User: A glutamate on a helix, ringed by antibody side chains, marks this site on a plasmid stabilization system protein from Acidicapsa dinghuensis, possibly one domain of it.

Target: MRIRWLRQALRTLDEEATYIAADDKTAARLVVGRILEAVERLSEQPGAGRPGRVPGTRELVVRNTRYILPYRVRGDTIEILRVFHASRRPPKRW

Starting antibody Fv: VH: QVQLVESGGGVVKPGGSLRVSCVVSGFSLDYDRMHWVRQAPGKGLEWVSSINEDGDYKNYAESVKGRFTISRDNAKNSLYLQMNSLRAEDTAVYYCARVGFLEIRIQVLDPWGQGTLVTVSS VL: QAVVTQPPSVSGAPGQRVIISCTGSGSDIGDGYDVHWYQQLPGTAPKLLIYGDNKRPSGVPDRFSGSKSGTSASLAITGLQAEDEADYYCQSNESFTTAVFGGGTKLTVL

This is the structural model for those sequences.
Amino acid sequence: MRIRWLRQALRTLDEEATYIAADDKTAARLVVGRILEAVERLSEQPGAGRPGRVPGTRELVVRNTRYILPYRVRGDTIEILRVFHASRRPPKRW
Amino acid sequence: QVQLVESGGGVVKPGGSLRVSCVVSGFSLDYDRMHWVRQAPGKGLEWVSSINEDGDYKNYAESVKGRFTISRDNAKNSLYLQMNSLRAEDTAVYYCARVGFLEIRIQVLDPWGQGTLVTVSS
Amino acid sequence: QAVVTQPPSVSGAPGQRVIISCTGSGSDIGDGYDVHWYQQLPGTAPKLLIYGDNKRPSGVPDRFSGSKSGTSASLAITGLQAEDEADYYCQSNESFTTAVFGGGTKLTVL
């Protein structure tokens, strides 16, 4: 299936990576790599995530990180909605 | 400072096997994704394979899938490409390259090794 | 399957401007995928020249510039010098774990 990163998903990826890199650039590289790999695996298995806390979405837990990827399937496309820290309370809408 | 050195190239007959290696220095391989890229004599660059930092996610070009295996030994700072069922069209210089991050999210192949020549010839 | 096309050769006289194009099908350039450029001098490994469509790593002269529009990317070289004679490759990704290279462009300085 195709992957589409929504603009806000790319923005939150950059924000989280920049935040981590302020203390540890190696950790930031690892986390970004794991997030991008998780999206690649999701394109192969679009149902791998859990039902999302926001209606109409699914959530993929990124292994060995504290991040989740809220996403949705639209036709042949998987839309990545955010890069979201698992400890935060999700919004009512993405 | 950061160096990648390939080795293990040579001449092999069609149908034969060969393993090429890449030893890194100046950084720990534990944290980096790695690629193999090849270049046939007088031809362009062709991506071959990639592997993540843990070695549990690997990708291959269709032209080599089922014949080549990428692997790593992080304790030895080493990357490997096992090449089986070699064909004449696999004759190339084989480069290893590190995934570099230039704006955290932007991923490039940097640096590259200098390559090792594999010649498949009867 | 992704296909990225470059002209096989371009040429220019010293001091001139040349443009090397990199054209994809839309699923490999322009749809959120960055384009990178590598320079390969004769007998050497490729070296990163331009990343993220239009950014120069430290040490690359500002006479090298990149751009992207639609499904096409371009490398522009101004003030052409003899040492610019090399092969140039664009790279795009269908995914972050693979690389799709153009066929390469041989630049000849006349």

What surrounds that glutamate?

Reply: It is E37, met by heavy R33, N52 and Y57 and light F96. Antibody residues are always marked heavy or light, numbered sequentially along each chain; unmarked residues are the target's. All structures and outcomes here are computed, plausible but untested by experiment.

User: In what direction would the first step, heavy E53→Q with heavy R105→F, move binding?

Reply: Sharply downward, by prediction. Heavy E53 pairs with R34 and heavy R105 with D14. Both mutations remove a charge, and the variant has no reliable placement, so lost salt bridges are only a likely cause.

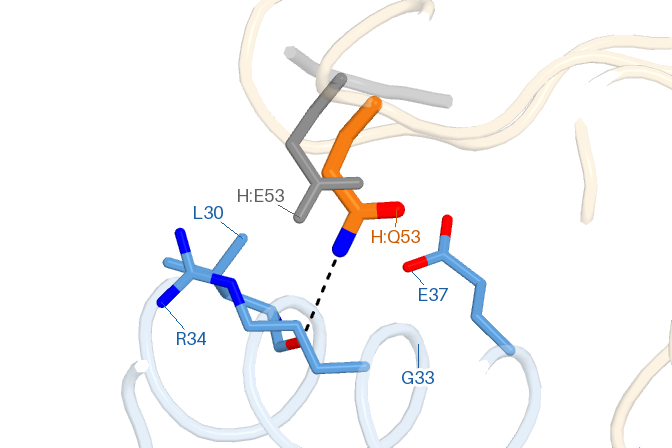
Heavy E53→Q near L30, G33, R34 and E37, with the old side chain gray, the new orange and the target's residues blue. Only one of the repeated predictions is pictured each time, with dashes for its possible hydrogen bonds; the discussion ignores those that don't recur across predictions.

User: Would heavy F101→V with light F96→L bind better or worse?

Reply: Far worse, as modelled. Heavy F101 lies against R29 and V32, and light F96 covers G33, L36 and E37. No dependable complex emerges; smaller side chains may cover this helix less well.

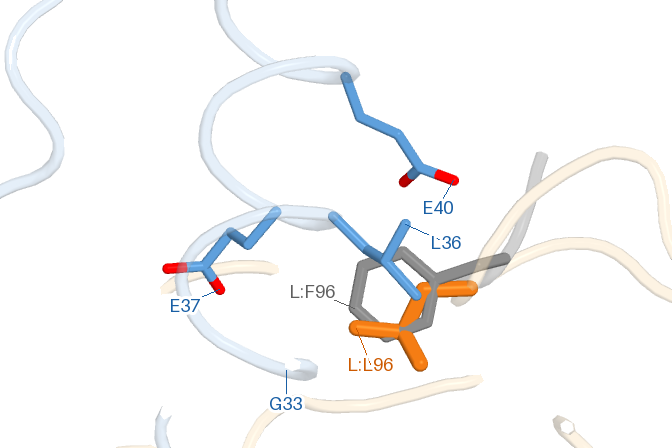
Light F96→L near G33, L36, E37 and E40.

User: Is heavy R33→M with light T97→N an improvement?

Reply: No, a large predicted regression, with uncertain placement. Heavy R33 pairs with E37 and hydrogen-bonds to the G33 backbone, roles methionine cannot fill. Light T97, resting on E40, may matter too.

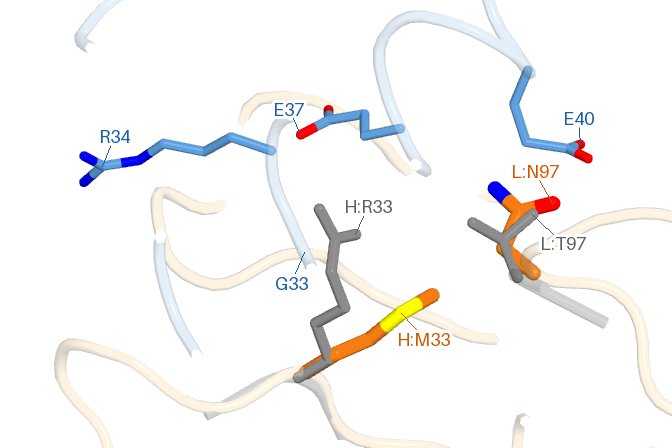
Heavy R33→M and light T97→N, overlaid on the earlier pose, near G33, R34, E37 and E40.

User: Is heavy Y57→G with heavy R105→Y harmful or helpful?

Reply: Very harmful in the model, which finds no convincing arrangement. Glycine removes a ring that spans E37, E40 and R41 and hydrogen-bonds to E44, while tyrosine offers D14 no charge.

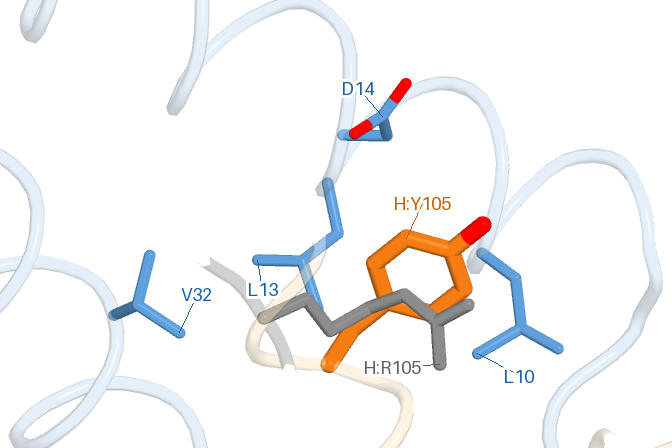
Heavy R105→Y near L10, L13, D14 and V32.

User: Which way would heavy D54→S with heavy V99→D move binding?

Reply: Steeply down, the prediction says, with no settled pose. Heavy D54 only grazes R63 and N64, and heavy V99 grazes R29, so contacts do not explain this.

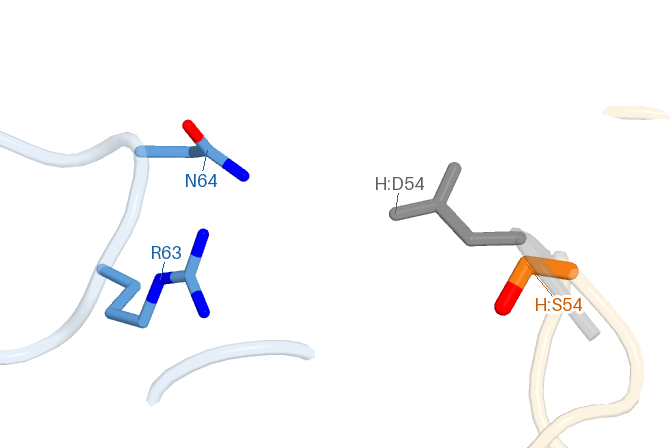
Heavy D54→S near R63 and N64.

User: Would light T97→S with light T98→R do better or worse?

Reply: Far better, as computed, and this becomes the current lead. Where threonine merely rests on E40, light S97 hydrogen-bonds to it through backbone and side chain, perhaps because losing a methyl allows a closer approach. Light position 98 has no lasting target contact before or after, but neither mutation is tested alone.

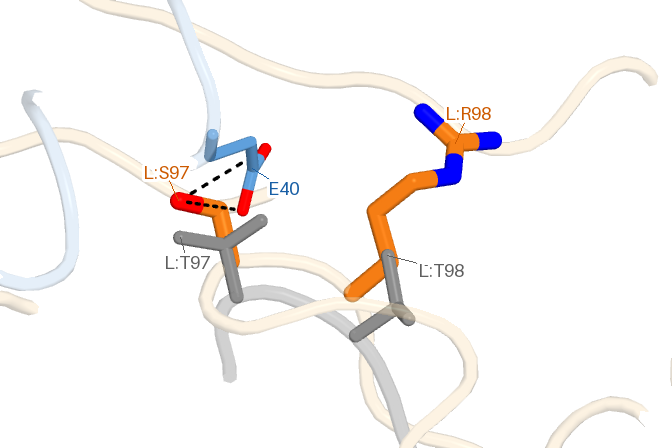
Light T97→S and light T98→R with E40.

User: Does heavy F101→L with heavy R105→M improve on the current lead?

Reply: No, a large regression is predicted. Leucine keeps R29 but loses V32; methionine keeps L13 but loses D14. Light D31 also loses the lead's salt bridge with R2. New contacts from heavy Y31 and I104 apparently cannot compensate.

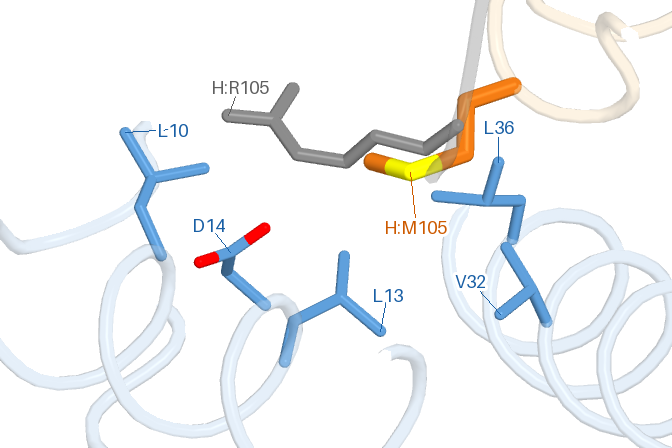
Heavy R105→M near L10, L13, D14, V32 and L36.

User: Would heavy F101→T with heavy R105→V harm or help?

Reply: The model says harm. Threonine retains only R29, and valine trades L13 and D14 for V32. Heavy I104 gains A28 and V32, while heavy Y31 leaves T26. Nonpolar contacts seem a poor substitute for the ring and salt bridge.

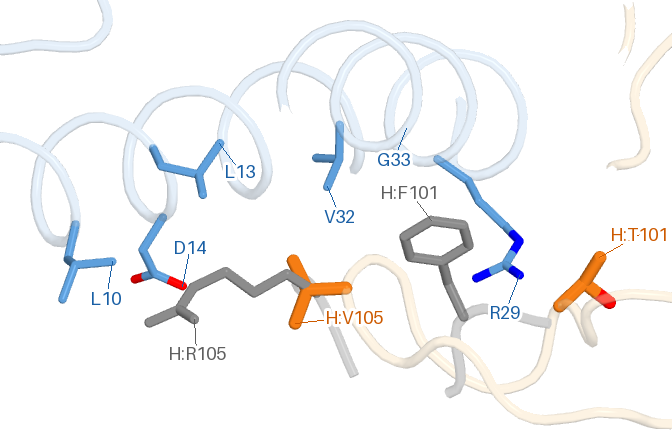
Heavy R105→V and heavy F101→T near L13, D14, R29 and V32.

User: Where would heavy D56→I with light F96→Y take binding?

Reply: Far downward, by prediction, without a trustworthy pose. Isoleucine gives up heavy D56's salt bridge with R41, and tyrosine's hydroxyl may fit poorly where light F96 lies against the helix.

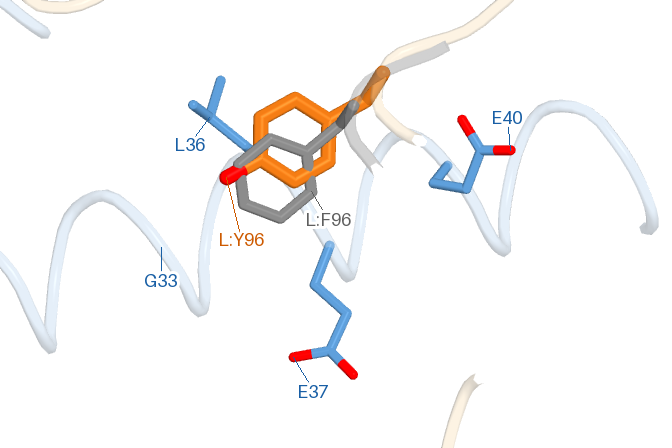
Light F96→Y near G33, L36, E37 and E40.

User: Is heavy Y31→W with heavy R33→T better or worse?

Reply: Much worse, as modelled, and the antibody sits differently. Heavy position 31 moves from T26 and L30 to R2, R4 and T77. Heavy T33 holds nothing steadily, suggesting the arginine's grip on G33 and E37 helps fix the orientation.

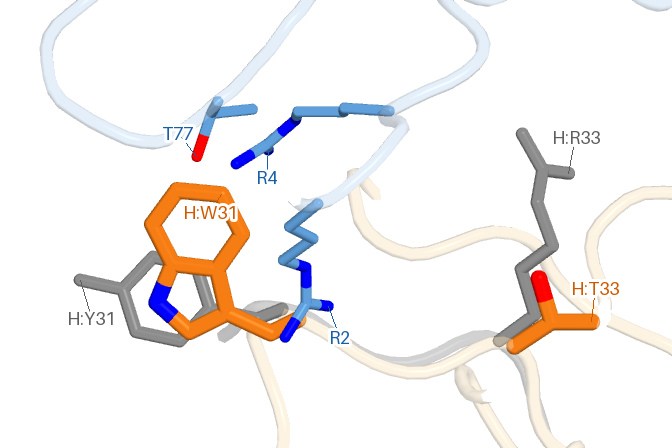
Heavy Y31→W and heavy R33→T near R2, R4 and T77, with the old binder overlaid on the new pose.

User: Is light D31→E with light S97→Y an improvement?

Reply: No, a major computed setback. The longer acid loses R2. Tyrosine exchanges serine's hydrogen bonds with E40 for one with E37, while the salt bridges from heavy R33 to E37 and heavy E53 to R34 disappear. Its bulk may displace them.

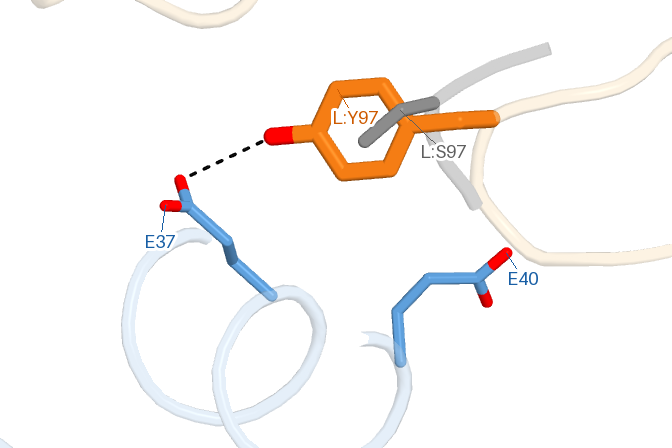
Light S97→Y near E37 and E40.

User: Is heavy Y57→K with light S97→N harmful or helpful?

Reply: Strongly harmful, in the prediction, with placement unresolved. Lysine might suit nearby E40 and E44 but lacks tyrosine's broad face, and asparagine may not reproduce serine's fit against E40.

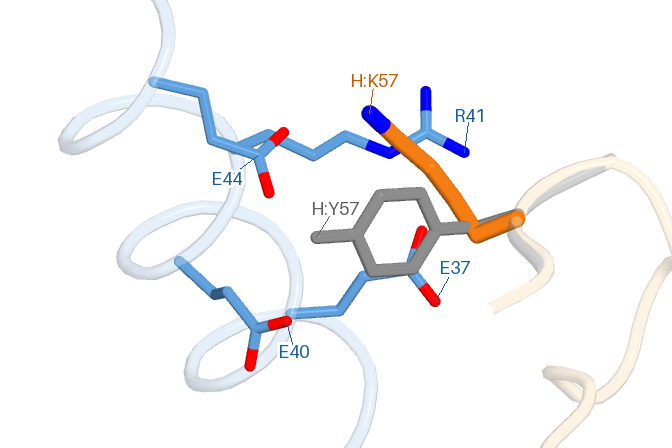
Heavy Y57→K, overlaid on the earlier pose, near E37, E40, R41 and E44.

User: In what direction would heavy E53→Y with heavy N59→H move binding?

Reply: Well downward, the model suggests, with no credible complex. Heavy N59 only brushes E40. Heavy E53 touches L30 and pairs with R34, and tyrosine, like glutamine earlier, lacks the charge for that pairing.

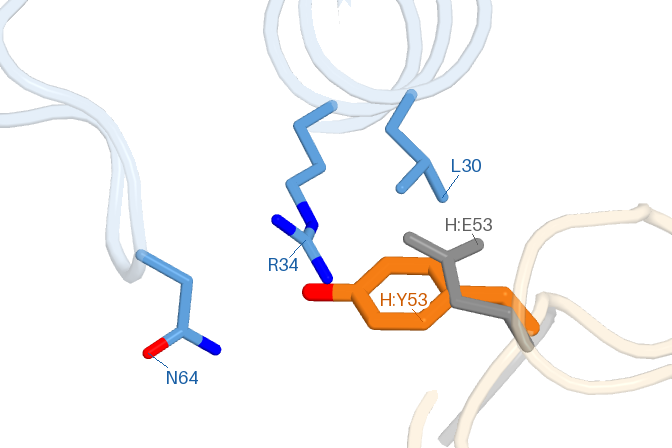
Heavy E53→Y, overlaid on the earlier pose, near L30, R34 and N64.

User: Would heavy R105→N with light F96→A bind better or worse?

Reply: Worse, as predicted. Asparagine only skims L13, D14 and V32, with no salt bridge. Alanine keeps L36 but uncovers G33, E37 and E40. Both seem too short for these spots.

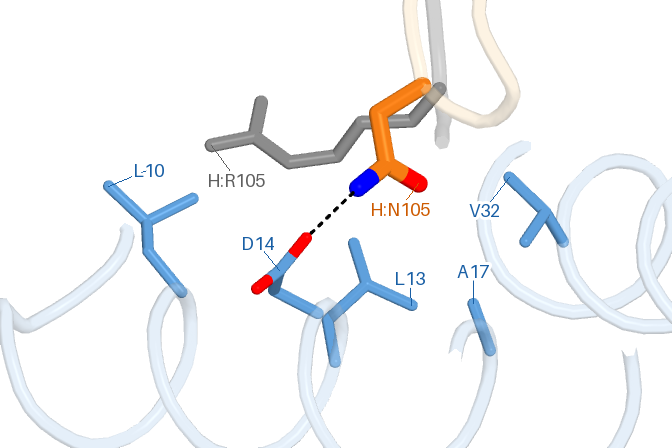
Heavy R105→N near L10, L13, D14, A17 and V32.

User: Does heavy Y31→D with heavy Q107→P represent an improvement?

Reply: Yes, a predicted improvement, carried forward as the current lead. Contacts do not explain it: aspartate touches T26 and L30 as tyrosine does, and proline, like glutamine, just brushes L36. Attraction to nearby R29 or a stiffer loop could contribute.

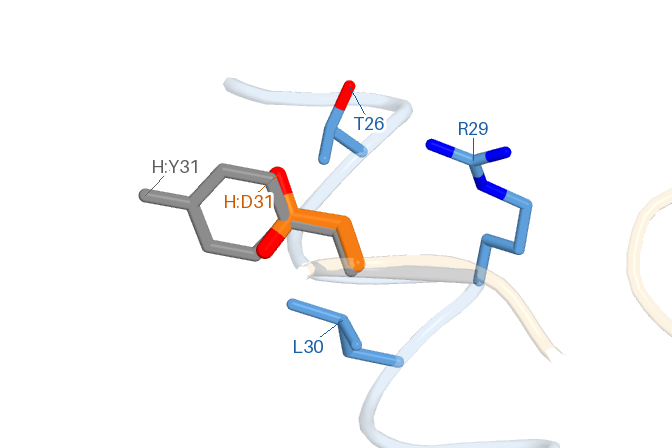
Heavy Y31→D near T26, R29 and L30.

User: Is heavy I104→V with heavy R105→K harmful or helpful?

Reply: Roughly neutral, as computed, so the current lead stays. Valine touches A21 instead of A17. Lysine loses L13 but keeps the D14 salt bridge, suggesting that positive charge is what counts here.

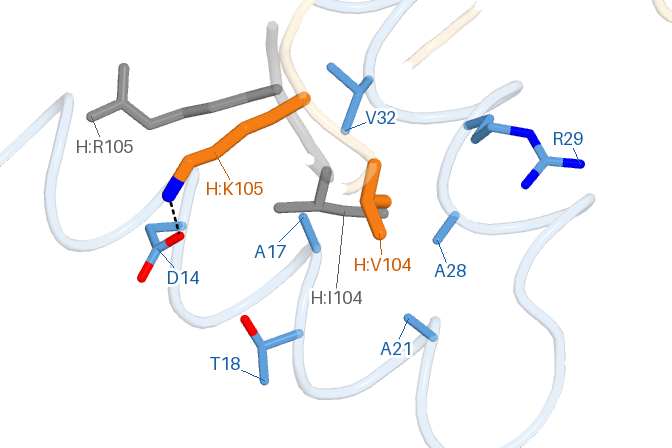
Heavy I104→V and heavy R105→K near D14, A17 and A21.

User: How would heavy F101→D with light S95→K move binding?

Reply: Downward, by prediction. Aspartate loses V32 and hardly reaches R29. Lysine trades a hydrogen bond with E40 for a salt bridge with E44, while heavy I104 leaves A17 and light F96 leaves E37. The lost packing may outweigh the new pairing.

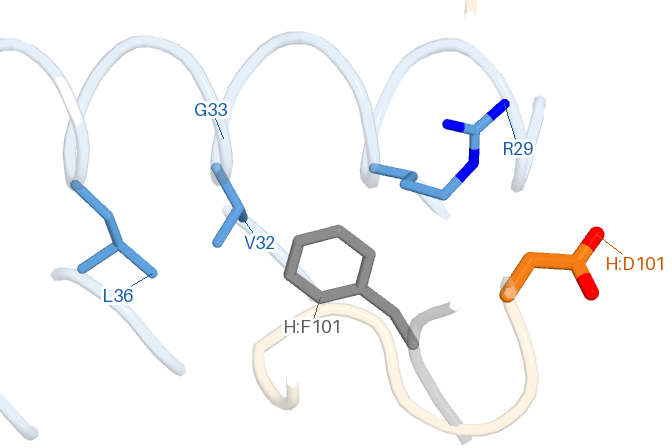
Heavy F101→D near R29, V32, G33 and L36.

User: Would heavy I104→L with light S97→G be better or worse?

Reply: Worse, in the model. Leucine adds A21 to A17, but glycine keeps only the backbone hydrogen bond to E40. Heavy R33 gains a salt bridge with E40 while losing its hold on G33 and its packing against E37. Serine's hydroxyl may help organize this cluster.

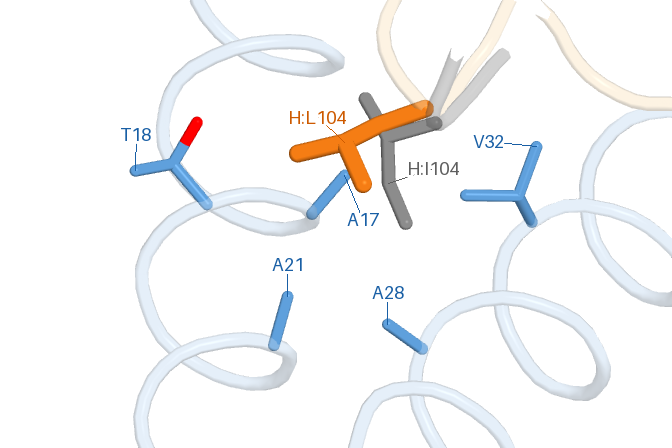
Heavy I104→L near A17, T18, A21, A28 and V32.

User: Which design comes out best?

Reply: The one carrying light T97→S, light T98→R, heavy Y31→D and heavy Q107→P. It is predicted to bind far better than the start, with a confidently modelled interface.

Final design: VH: QVQLVESGGGVVKPGGSLRVSCVVSGFSLDDDRMHWVRQAPGKGLEWVSSINEDGDYKNYAESVKGRFTISRDNAKNSLYLQMNSLRAEDTAVYYCARVGFLEIRIPVLDPWGQGTLVTVSS VL: QAVVTQPPSVSGAPGQRVIISCTGSGSDIGDGYDVHWYQQLPGTAPKLLIYGDNKRPSGVPDRFSGSKSGTSASLAITGLQAEDEADYYCQSNESFSRAVFGGGTKLTVL

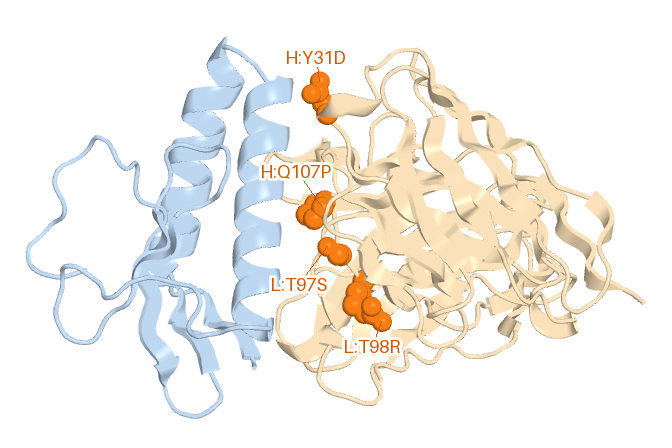
The final complex, target pale blue and binder pale orange, with side chains that differ from the start as orange spheres.

User: What does this target want from a binder?

Reply: The predictions favor matched charges around aromatic packing, though paired mutations make each position's role an inference. They favor arginine at heavy 33 for E37 and G33, arginine or lysine at heavy 105 for D14, and acids at heavy 53, heavy 56 and light 31 for R34, R41 and R2. Heavy F101, heavy Y57 and light F96 cover the helix from R29 to E44. E40 seems best served by a small hydroxyl side chain, serine, at light 97, and heavy 31 accepts aspartate.

They disfavor neutralizing those charges, replacing those rings, and putting bulk or glycine at light 97. Even lightly engaged positions, such as heavy 54 and 99, are not necessarily free to change.